# Antibody design against a helix and strand surface of 7,8-dihydroneopterin aldolase

An aspartate projected from a helix of the target, 7,8-dihydroneopterin aldolase from Actinomycetes, and met the backbone of the starting antibody's CDR-H3 loop. Every structure and binding outcome described here was computed, and nothing was measured. The binder was an Fv, with residues numbered sequentially along each chain; those marked heavy or light belong to it, and all others to the target.

Target sequence: MFARHQSASGPTAGRGVRSEHTGAESVRPVRPARRDVIRLMGISAVGHHGVFEAEKREGQPFAVDVVMHVDVAEAAATDDLTKTVNYAEVGDLVAGFIMGEPFDLIETLADRIAGTILQTQPLAGTVEVTVHKPQAPLPHEFHDVQVTVVRDRADLEASR

Starting design: VH: QVQLQESGGGLVNLGGSMTLSCVASGFTFEIAAMSWVRQTPEKTLELVAAIGQFGTRTYYPDTLKGRVTISRDNAKKTLYLQMSSLNFEDTALYYCARFGFLLKSIAYWGQGTTVTVSS VL: DIELTQSPPSLPVSLGDQVSISCRSSQSFPDFNGNTYLHWYLQKPGQSPKLVIYKLSNRFSGVPDRFSGSGSGTDFTLKISRVAAEDLGLYFCSQSDKVSITFGSGTKLEIK

Backbone model:
Amino acid sequence: MFARHQSASGPTAGRGVRSEHTGAESVRPVRPARRDVIRLMGISAVGHHGVFEAEKREGQPFAVDVVMHVDVAEAAATDDLTKTVNYAEVGDLVAGFIMGEPFDLIETLADRIAGTILQTQPLAGTVEVTVHKPQAPLPHEFHDVQVTVVRDRADLEASR
Amino acid sequence: QVQLQESGGGLVNLGGSMTLSCVASGFTFEIAAMSWVRQTPEKTLELVAAIGQFGTRTYYPDTLKGRVTISRDNAKKTLYLQMSSLNFEDTALYYCARFGFLLKSIAYWGQGTTVTVSS
Amino acid sequence: DIELTQSPPSLPVSLGDQVSISCRSSQSFPDFNGNTYLHWYLQKPGQSPKLVIYKLSNRFSGVPDRFSGSGSGTDFTLKISRVAAEDLGLYFCSQSDKVSITFGSGTKLEIK
Repeated sequence: MFARHQSASGPTAGRGVRSEHTGAESVRPVRPARRDVIRLMGISAVGHHGVFEAEKREGQPFAVDVVMHVDVAEAAATDDLTKTVNYAEVGDLVAGFIMGEPFDLIETLADRIAGTILQTQPLAGTVEVTVHKPQAPLPHEFHDVQVTVVRDRADLEASR
Repeated sequence: QVQLQESGGGLVNLGGSMTLSCVASGFTFEIAAMSWVRQTPEKTLELVAAIGQFGTRTYYPDTLKGRVTISRDNAKKTLYLQMSSLNFEDTALYYCARFGFLLKSIAYWGQGTTVTVSS
Repeated sequence: DIELTQSPPSLPVSLGDQVSISCRSSQSFPDFNGNTYLHWYLQKPGQSPKLVIYKLSNRFSGVPDRFSGSGSGTDFTLKISRVAAEDLGLYFCSQSDKVSITFGSGTKLEIK
């Protein structure tokens, strides 16, 4: 689906604080960064990620949750899609990673998804990606196996 | 706003080879899976090849394996199809197509480029 | 591969008619969430195919509500409640399962 998303939110919150014991340097407080987030939850498909040959051959269901830390104040003020994250593109790239080239580790899958979101969505500051592998071939009864990675722009620069 | 512009079709001799190109714009090409779909003179639609966003995973129908190759250049936003050992059944209108992973379908098609195989 | 058999191959109509187009698959193909990715395209003369219905019953953007899709198991139907001139053309059902995409043989909707 290639539908666009428009966000609505209120005014931005303030930022942090400074020092202060001298009158010569009266400095305005730095407002805290906004805490706005965009969530895409439960993007699901069959994938072939895993170390075992049966996993690579047969596949299993995976789900991915994405939380993106984005200041949406300008998008909300102007009603302008170019001032926020393109949700349709993020959803599609996530589904593409699930269905695409297999990785041995879901840690790697989560890391690659997070990095690609940061590369393709410049307005995202921090990205949290959770990969769910509920049918992992373990000998015990369990509900789910999950890996969450958290990446920001400093992490993107370090990996270059 | 999505645009897919095919080129490289034309008349080709039986047994010959050719390469089709598709230049894409209006979307983030490097995250999209792409495909070639052809329409025969009888109006039948057939997938010819598909390629993942990184260029490393490809799919070919069994009837075409060994004589078609799909590739992409993400820097140039261009998709390619190489065909060899062409026969009369390859005469068709060849569409460049963008696959949507969420829809699991083709939502955007180019205008097509015609390949005509003659003796 | 999943084969799609489409009928009828040609469907002559008068404007305003209600019509149905049938598509049958060689096997059912739900994903693990129960979704069946069966789609319908319209190709007008001289144009490329355009998506009309995706995932059984969802109208694509800009498609009028006189179009509806339904189906279960291996039997799928596209219905047009009041055929308009702009609805004439060639209809294809299509499926995606795993890595393959296949198309039905087409149904030409044309004036009697």

That aspartate, Asp92, accepted backbone hydrogen bonds from heavy Phe101 and Leu102. Heavy Thr28 and Ile31 met the same helix around Glu89, CDR-H2 reached Phe97 and the loop at Gly100 and Glu101, and light Phe32 lay on neighboring strands. Each step mutated the incumbent, the best design so far, and was compared with it.

## The helix and its adjoining loop

Step 1 combined heavy Q53L, R98I and F101I, and ranked worse than the starting design. Heavy Phe101 had covered Asp92, Ala95, Gly96 and Met99, whereas heavy Gln53 had only grazed Gly96 and Phe97, and heavy Arg98 had no consistent contact. The variant could not be placed reliably. Losing the ring over the helix may have mattered, but the mutations were not separated.

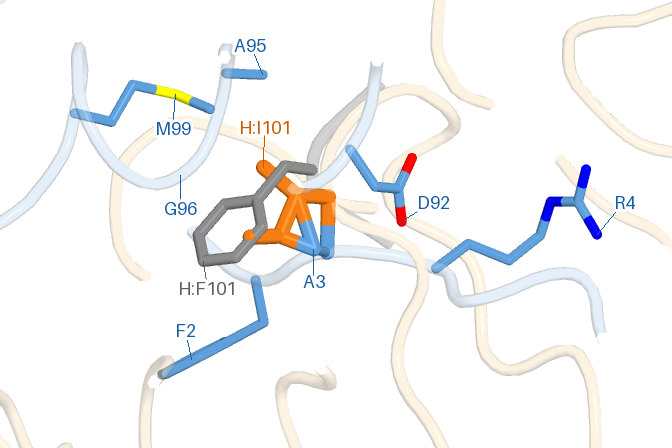
Heavy F101I is shown with the old side chain in gray, the new one in orange and target residues, including Asp92, Ala95, Gly96 and Met99, in blue. Throughout, dashed lines are the polar contacts of just the one model drawn; only those that persist from model to model count as bonds in the text.

Step 2 tried heavy T56R alone, and the predicted effect was negative. The threonine had hydrogen-bonded to Glu101. Arginine could in principle pair with that carboxylate, but no dependable pose emerged to show whether it did.

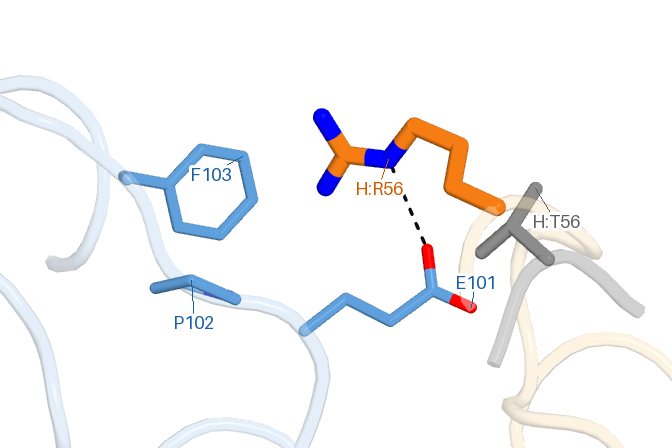
Heavy T56R is shown beside target Glu101, Pro102 and Phe103.

## The strands under CDR-L1

Step 3 paired heavy I31N with light F32M and underperformed badly in silico. Heavy Ile31 had rested against Glu89 and Leu93, and light Phe32 against Ser44, Ala45, Val46 and Pro61. Packing may have weakened at both patches, although the new geometry was too uncertain to tell.

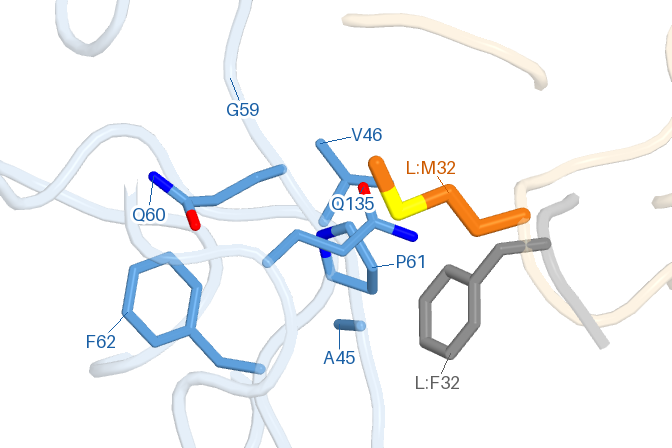
Light F32M is overlaid on the earlier design's pose, near target Ala45, Val46, Gln60 and Pro61.

In step 4, heavy I106L with light F32L ranked better, and the variant became the incumbent. The pose shifted: light Leu32 kept Val46 but exchanged the other phenylalanine contacts for Gly59 and Gln60, while light Asn33 gained Pro61. Heavy residue 106 had no lasting target contact in either form. A better seating of CDR-L1 was the visible explanation, though an indirect contribution from the heavy mutation remained possible.

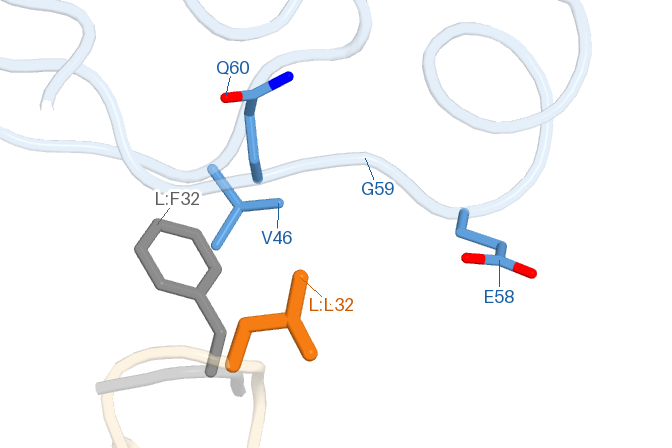
Light F32L is shown near target Val46, Glu58, Gly59 and Gln60, with the old binder laid onto the new pose.

Step 5 introduced heavy F101L with light D31Q and N33L, and ranked far worse. The replaced residues had touched the helix, Val46 and Pro61, respectively. With both chains altered and no trustworthy pose, the loss could not be assigned to one mutation.

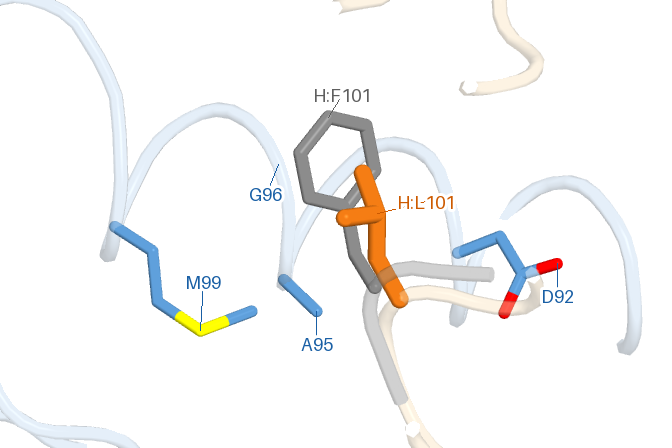
Heavy F101L is shown against target Asp92, Ala95, Gly96 and Met99.

For light L32A, in step 6, the predicted effect was strongly negative. Alanine touched Pro61 in place of Val46, Gly59 and Gln60, and light Asn33 lost its own contact with Pro61. This single mutation suggested that a methyl group was too short to cover the patch and seat the loop.

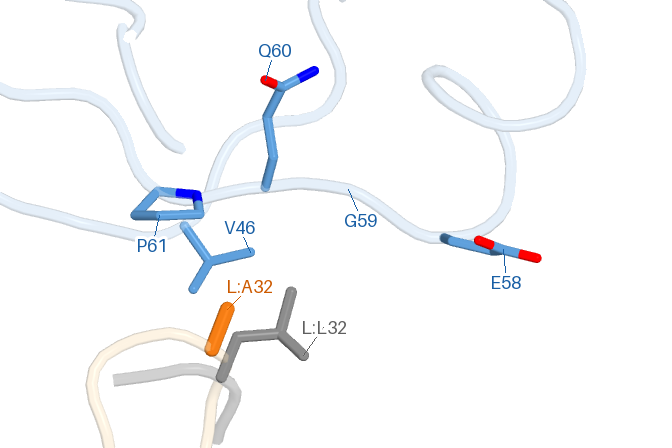
Light L32A is shown with target Val46 and Glu58 through Pro61.

## CDR-H3 on the helix face

Step 7, heavy F101Y, underperformed the incumbent in silico. Tyrosine retained the backbone hydrogen bond to Asp92 and the same packing partners, so the contacts did not explain the decline. One possibility was that this largely nonpolar patch offered the added hydroxyl no partner.

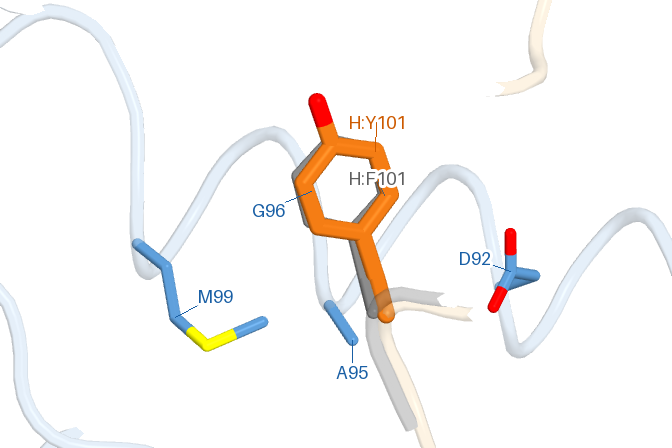
Heavy F101Y is shown over target Asp92, Ala95, Gly96 and Met99.

Heavy F54I, L102I and K104A came together in step 8 and ranked far worse. Previously, heavy Phe54 had touched Phe97, heavy Leu102 had lain on Gly91, Asp92 and Ala95, and heavy Lys104 had leaned on Met99. The prediction gave no reliable arrangement. Branching next to a hydrogen-bonded backbone, shortening the lysine and removing the ring were all plausible costs.

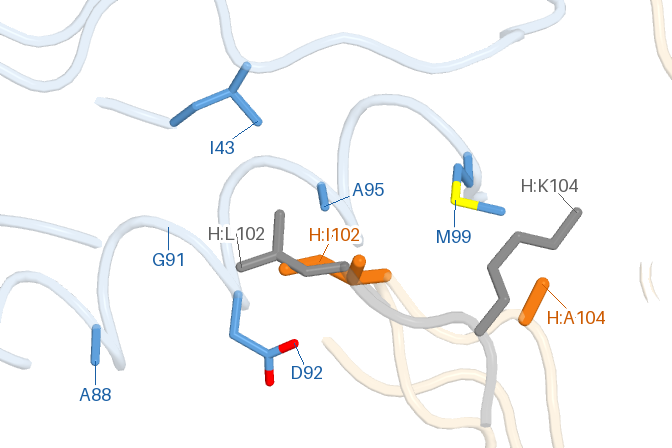
Heavy L102I and K104A are shown near target Ile43, Gly91, Asp92, Ala95 and Met99.

## The patch around Val46 and Pro61

Step 9 joined heavy I31V to light L32N, with a large negative predicted effect. The variant's placement was uncertain, leaving the fate of the old contacts unknown. Valine offered less reach toward Glu89 and Leu93, and asparagine put a polar amide where leucine had met Val46; either could have hurt.

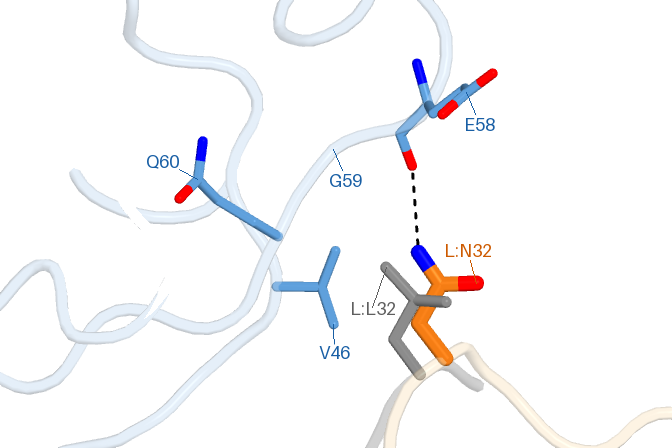
Light L32N is shown beside target Val46, Glu58, Gly59 and Gln60.

Light N33L alone, in step 10, outperformed the incumbent in silico and was carried forward. Where asparagine had touched only Pro61, leucine also covered Ser44, Ala45 and Val46, the surface originally occupied by light Phe32. Adjacent leucines apparently suited these strands. The result also suggested that the loss in step 5 came from the other mutations or from their combination with this one.

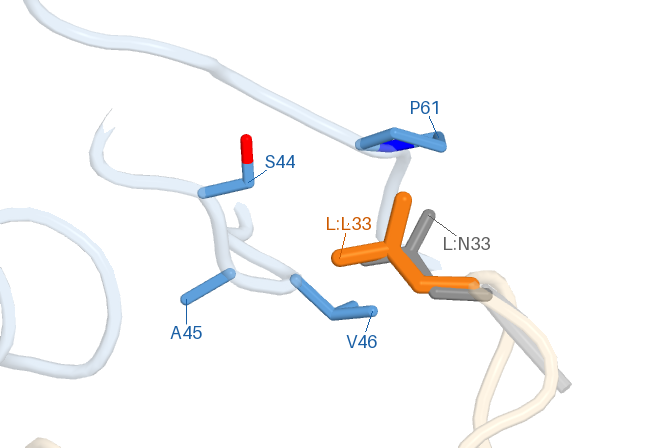
Light N33L is shown against target Ser44, Ala45, Val46 and Pro61.

## Around Asp92 and the heavy-chain rim

Step 11 made heavy G100I, which ranked better and was kept. Both glycine and isoleucine merely brushed Asp92, so direct contacts did not account for the gain. Replacing a flexible glycine may have steadied CDR-H3 or improved packing within the antibody.

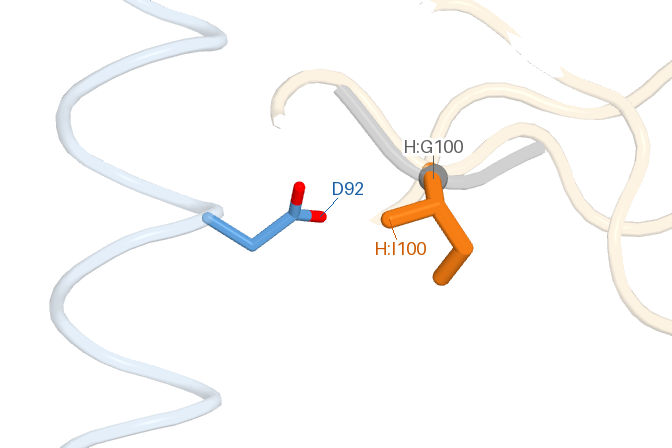
Heavy G100I is shown next to target Asp92.

Step 12 repeated heavy T56R, which now ranked about level with the incumbent and was not retained. Threonine had only marginal contact with Glu101 in this background, whereas arginine formed a salt bridge. Exposed ion pairs often do little more than repay the cost of shedding water, which may explain the lack of gain. The contrast with step 2 showed that the outcome depended on the surrounding design.

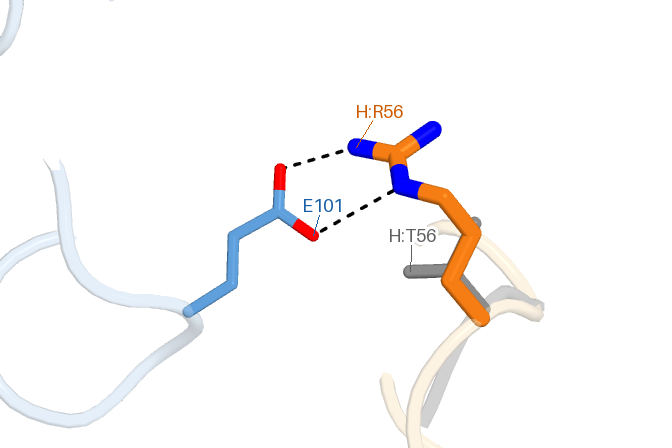
Heavy T56R is shown with target Glu101.

The step 13 variant, heavy I31K, F54Y and R57K, underperformed by a wide margin in silico. Heavy residue 31 left Leu93 for Thr116, heavy Tyr54 scarcely reached Phe97, and heavy Thr28 lost its backbone hydrogen bond to Glu89. Heavy Lys57 preserved the contact with Glu101. Taken together, the changes suggested a looser fit along the helix, without identifying one cause.

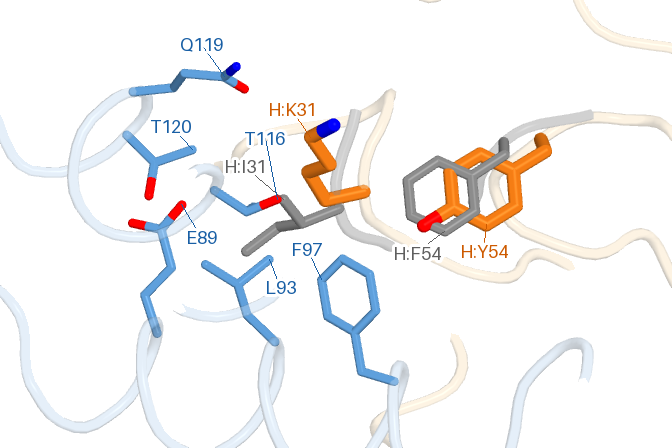
Heavy I31K and F54Y are shown among target Glu89, Leu93, Phe97 and Thr116.

Step 14 brought in heavy E30F, F54S and T56R; the predicted effect was positive, and all three entered the incumbent. Heavy Phe30 reached Thr120, where glutamate had made no stable contact. Heavy Ser54 gave up the packing on Phe97 and just skimmed Glu101, with which heavy Arg56 formed a salt bridge. Heavy Gln53 gained a hydrogen bond to the Gly96 backbone, while the backbone bond from heavy Thr28 to Glu89 disappeared. Because T56R alone had been neutral, the benefit probably involved one or both of its companions.

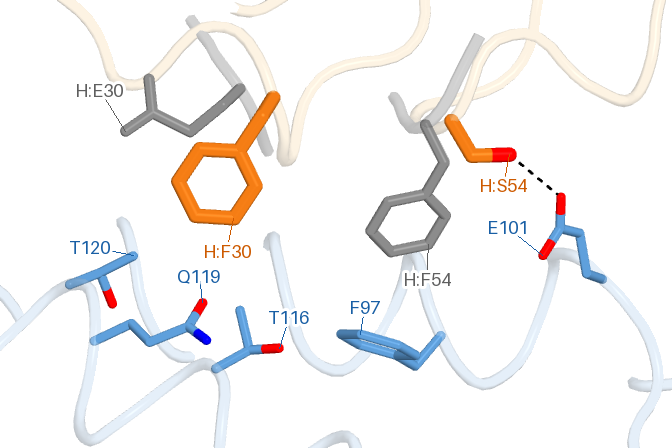
Heavy E30F and F54S are shown with target Phe97, Glu101, Thr116, Gln119 and Thr120.

## The helix center and its flanks

With heavy F101P, step 15 ranked worse. Proline still touched Asp92, Ala95 and Gly96, but it missed Met99 and, lacking a backbone NH, could not donate the hydrogen bond to Asp92. The bonds from heavy Leu102 to Asp92 and heavy Gln53 to Gly96 also vanished, as did the contact of heavy Phe99 with Met99. The disturbance therefore seemed to spread beyond the mutated residue.

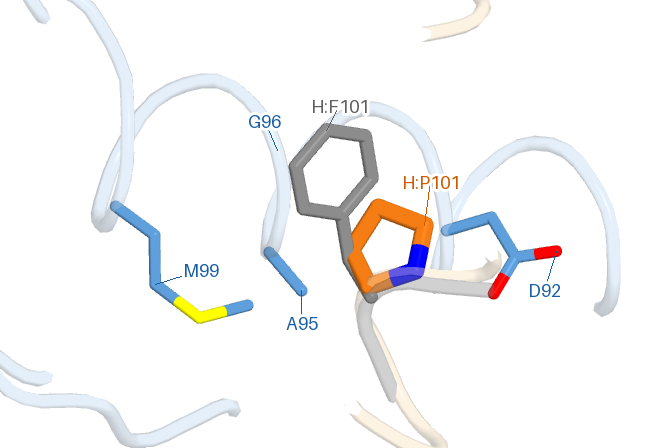
Heavy F101P is shown facing target Asp92, Ala95, Gly96 and Met99.

In step 16, light L33F had a neutral predicted effect, and leucine stayed. The ring covered the same Ser44, Ala45, Val46 and Pro61, suggesting that leucine already supplied the nonpolar surface this patch could use.

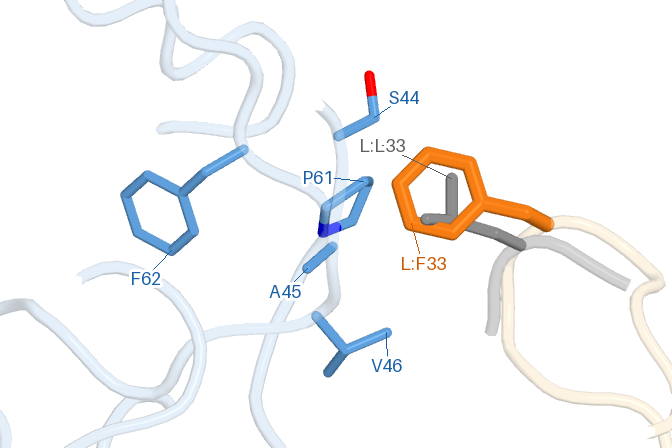
Light L33F is shown near target Ser44, Ala45, Val46, Pro61 and Phe62.

Step 17 reversed a charge with heavy R56E and ranked about the same, leaving the incumbent unchanged. The salt bridge gave way to a carboxylate close to the like-charged Glu101. That this carried no clear penalty suggested, in line with step 12, that the ion pair contributed little.

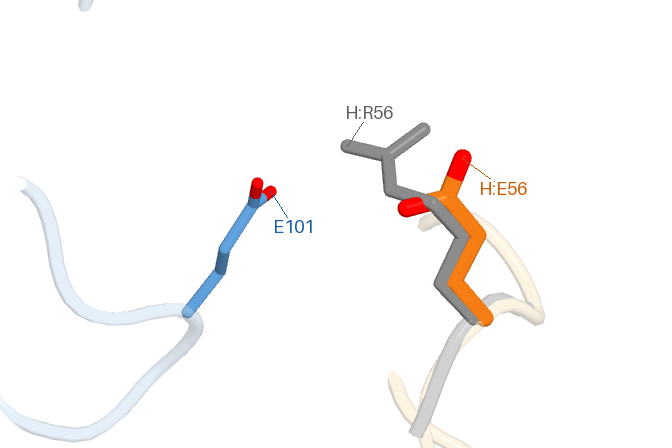
Heavy R56E is shown alongside target Glu101.

## The whole interface

The best design was the one from step 14. It carried heavy E30F, F54S, T56R, G100I and I106L with light F32L and N33L, ranked far better than the start, and had a confidently predicted interface.

Final design: VH: QVQLQESGGGLVNLGGSMTLSCVASGFTFFIAAMSWVRQTPEKTLELVAAIGQSGRRTYYPDTLKGRVTISRDNAKKTLYLQMSSLNFEDTALYYCARFIFLLKSLAYWGQGTTVTVSS VL: DIELTQSPPSLPVSLGDQVSISCRSSQSFPDLLGNTYLHWYLQKPGQSPKLVIYKLSNRFSGVPDRFSGSGSGTDFTLKISRVAAEDLGLYFCSQSDKVSITFGSGTKLEIK

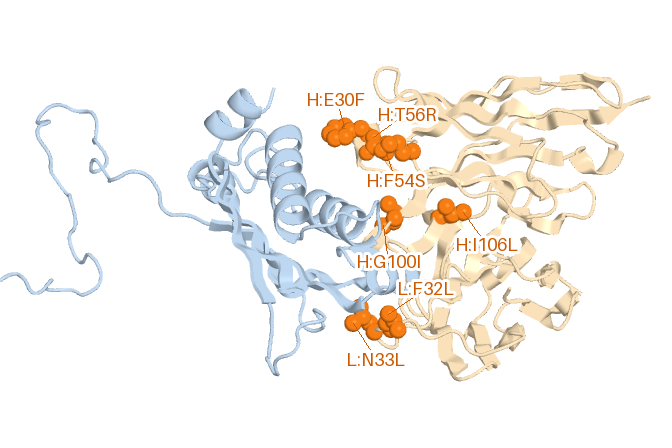
The final complex is shown with the target in pale blue, the binder in pale orange and the side chains that differ from the start as orange spheres.

The predictions favored a CDR-H3 that offered the backbone of heavy Phe101 and Leu102 to Asp92 and laid their nonpolar side chains along the helix, with heavy Phe99 and Lys104 against Met99. Phenylalanine outranked tyrosine and proline at heavy 101, while isoleucine and leucine appeared there only in losing combinations. Isoleucine was preferred to glycine at heavy 100.

On the strands, the models favored substantial hydrophobic side chains: leucine at light 32, and leucine or phenylalanine at light 33. At the rim, the best design held heavy Ile31 against Glu89 and Leu93 and heavy Phe30 against Thr120, though neither position was varied alone. Heavy Thr28, Gln53 and Arg57 added hydrogen bonds, whereas charge pairing between heavy 56 and Glu101 brought no clear predicted benefit. The changes most directly disfavored were trimming light 32 to alanine and giving heavy 101 either a hydroxyl on its ring or a backbone unable to bond to Asp92.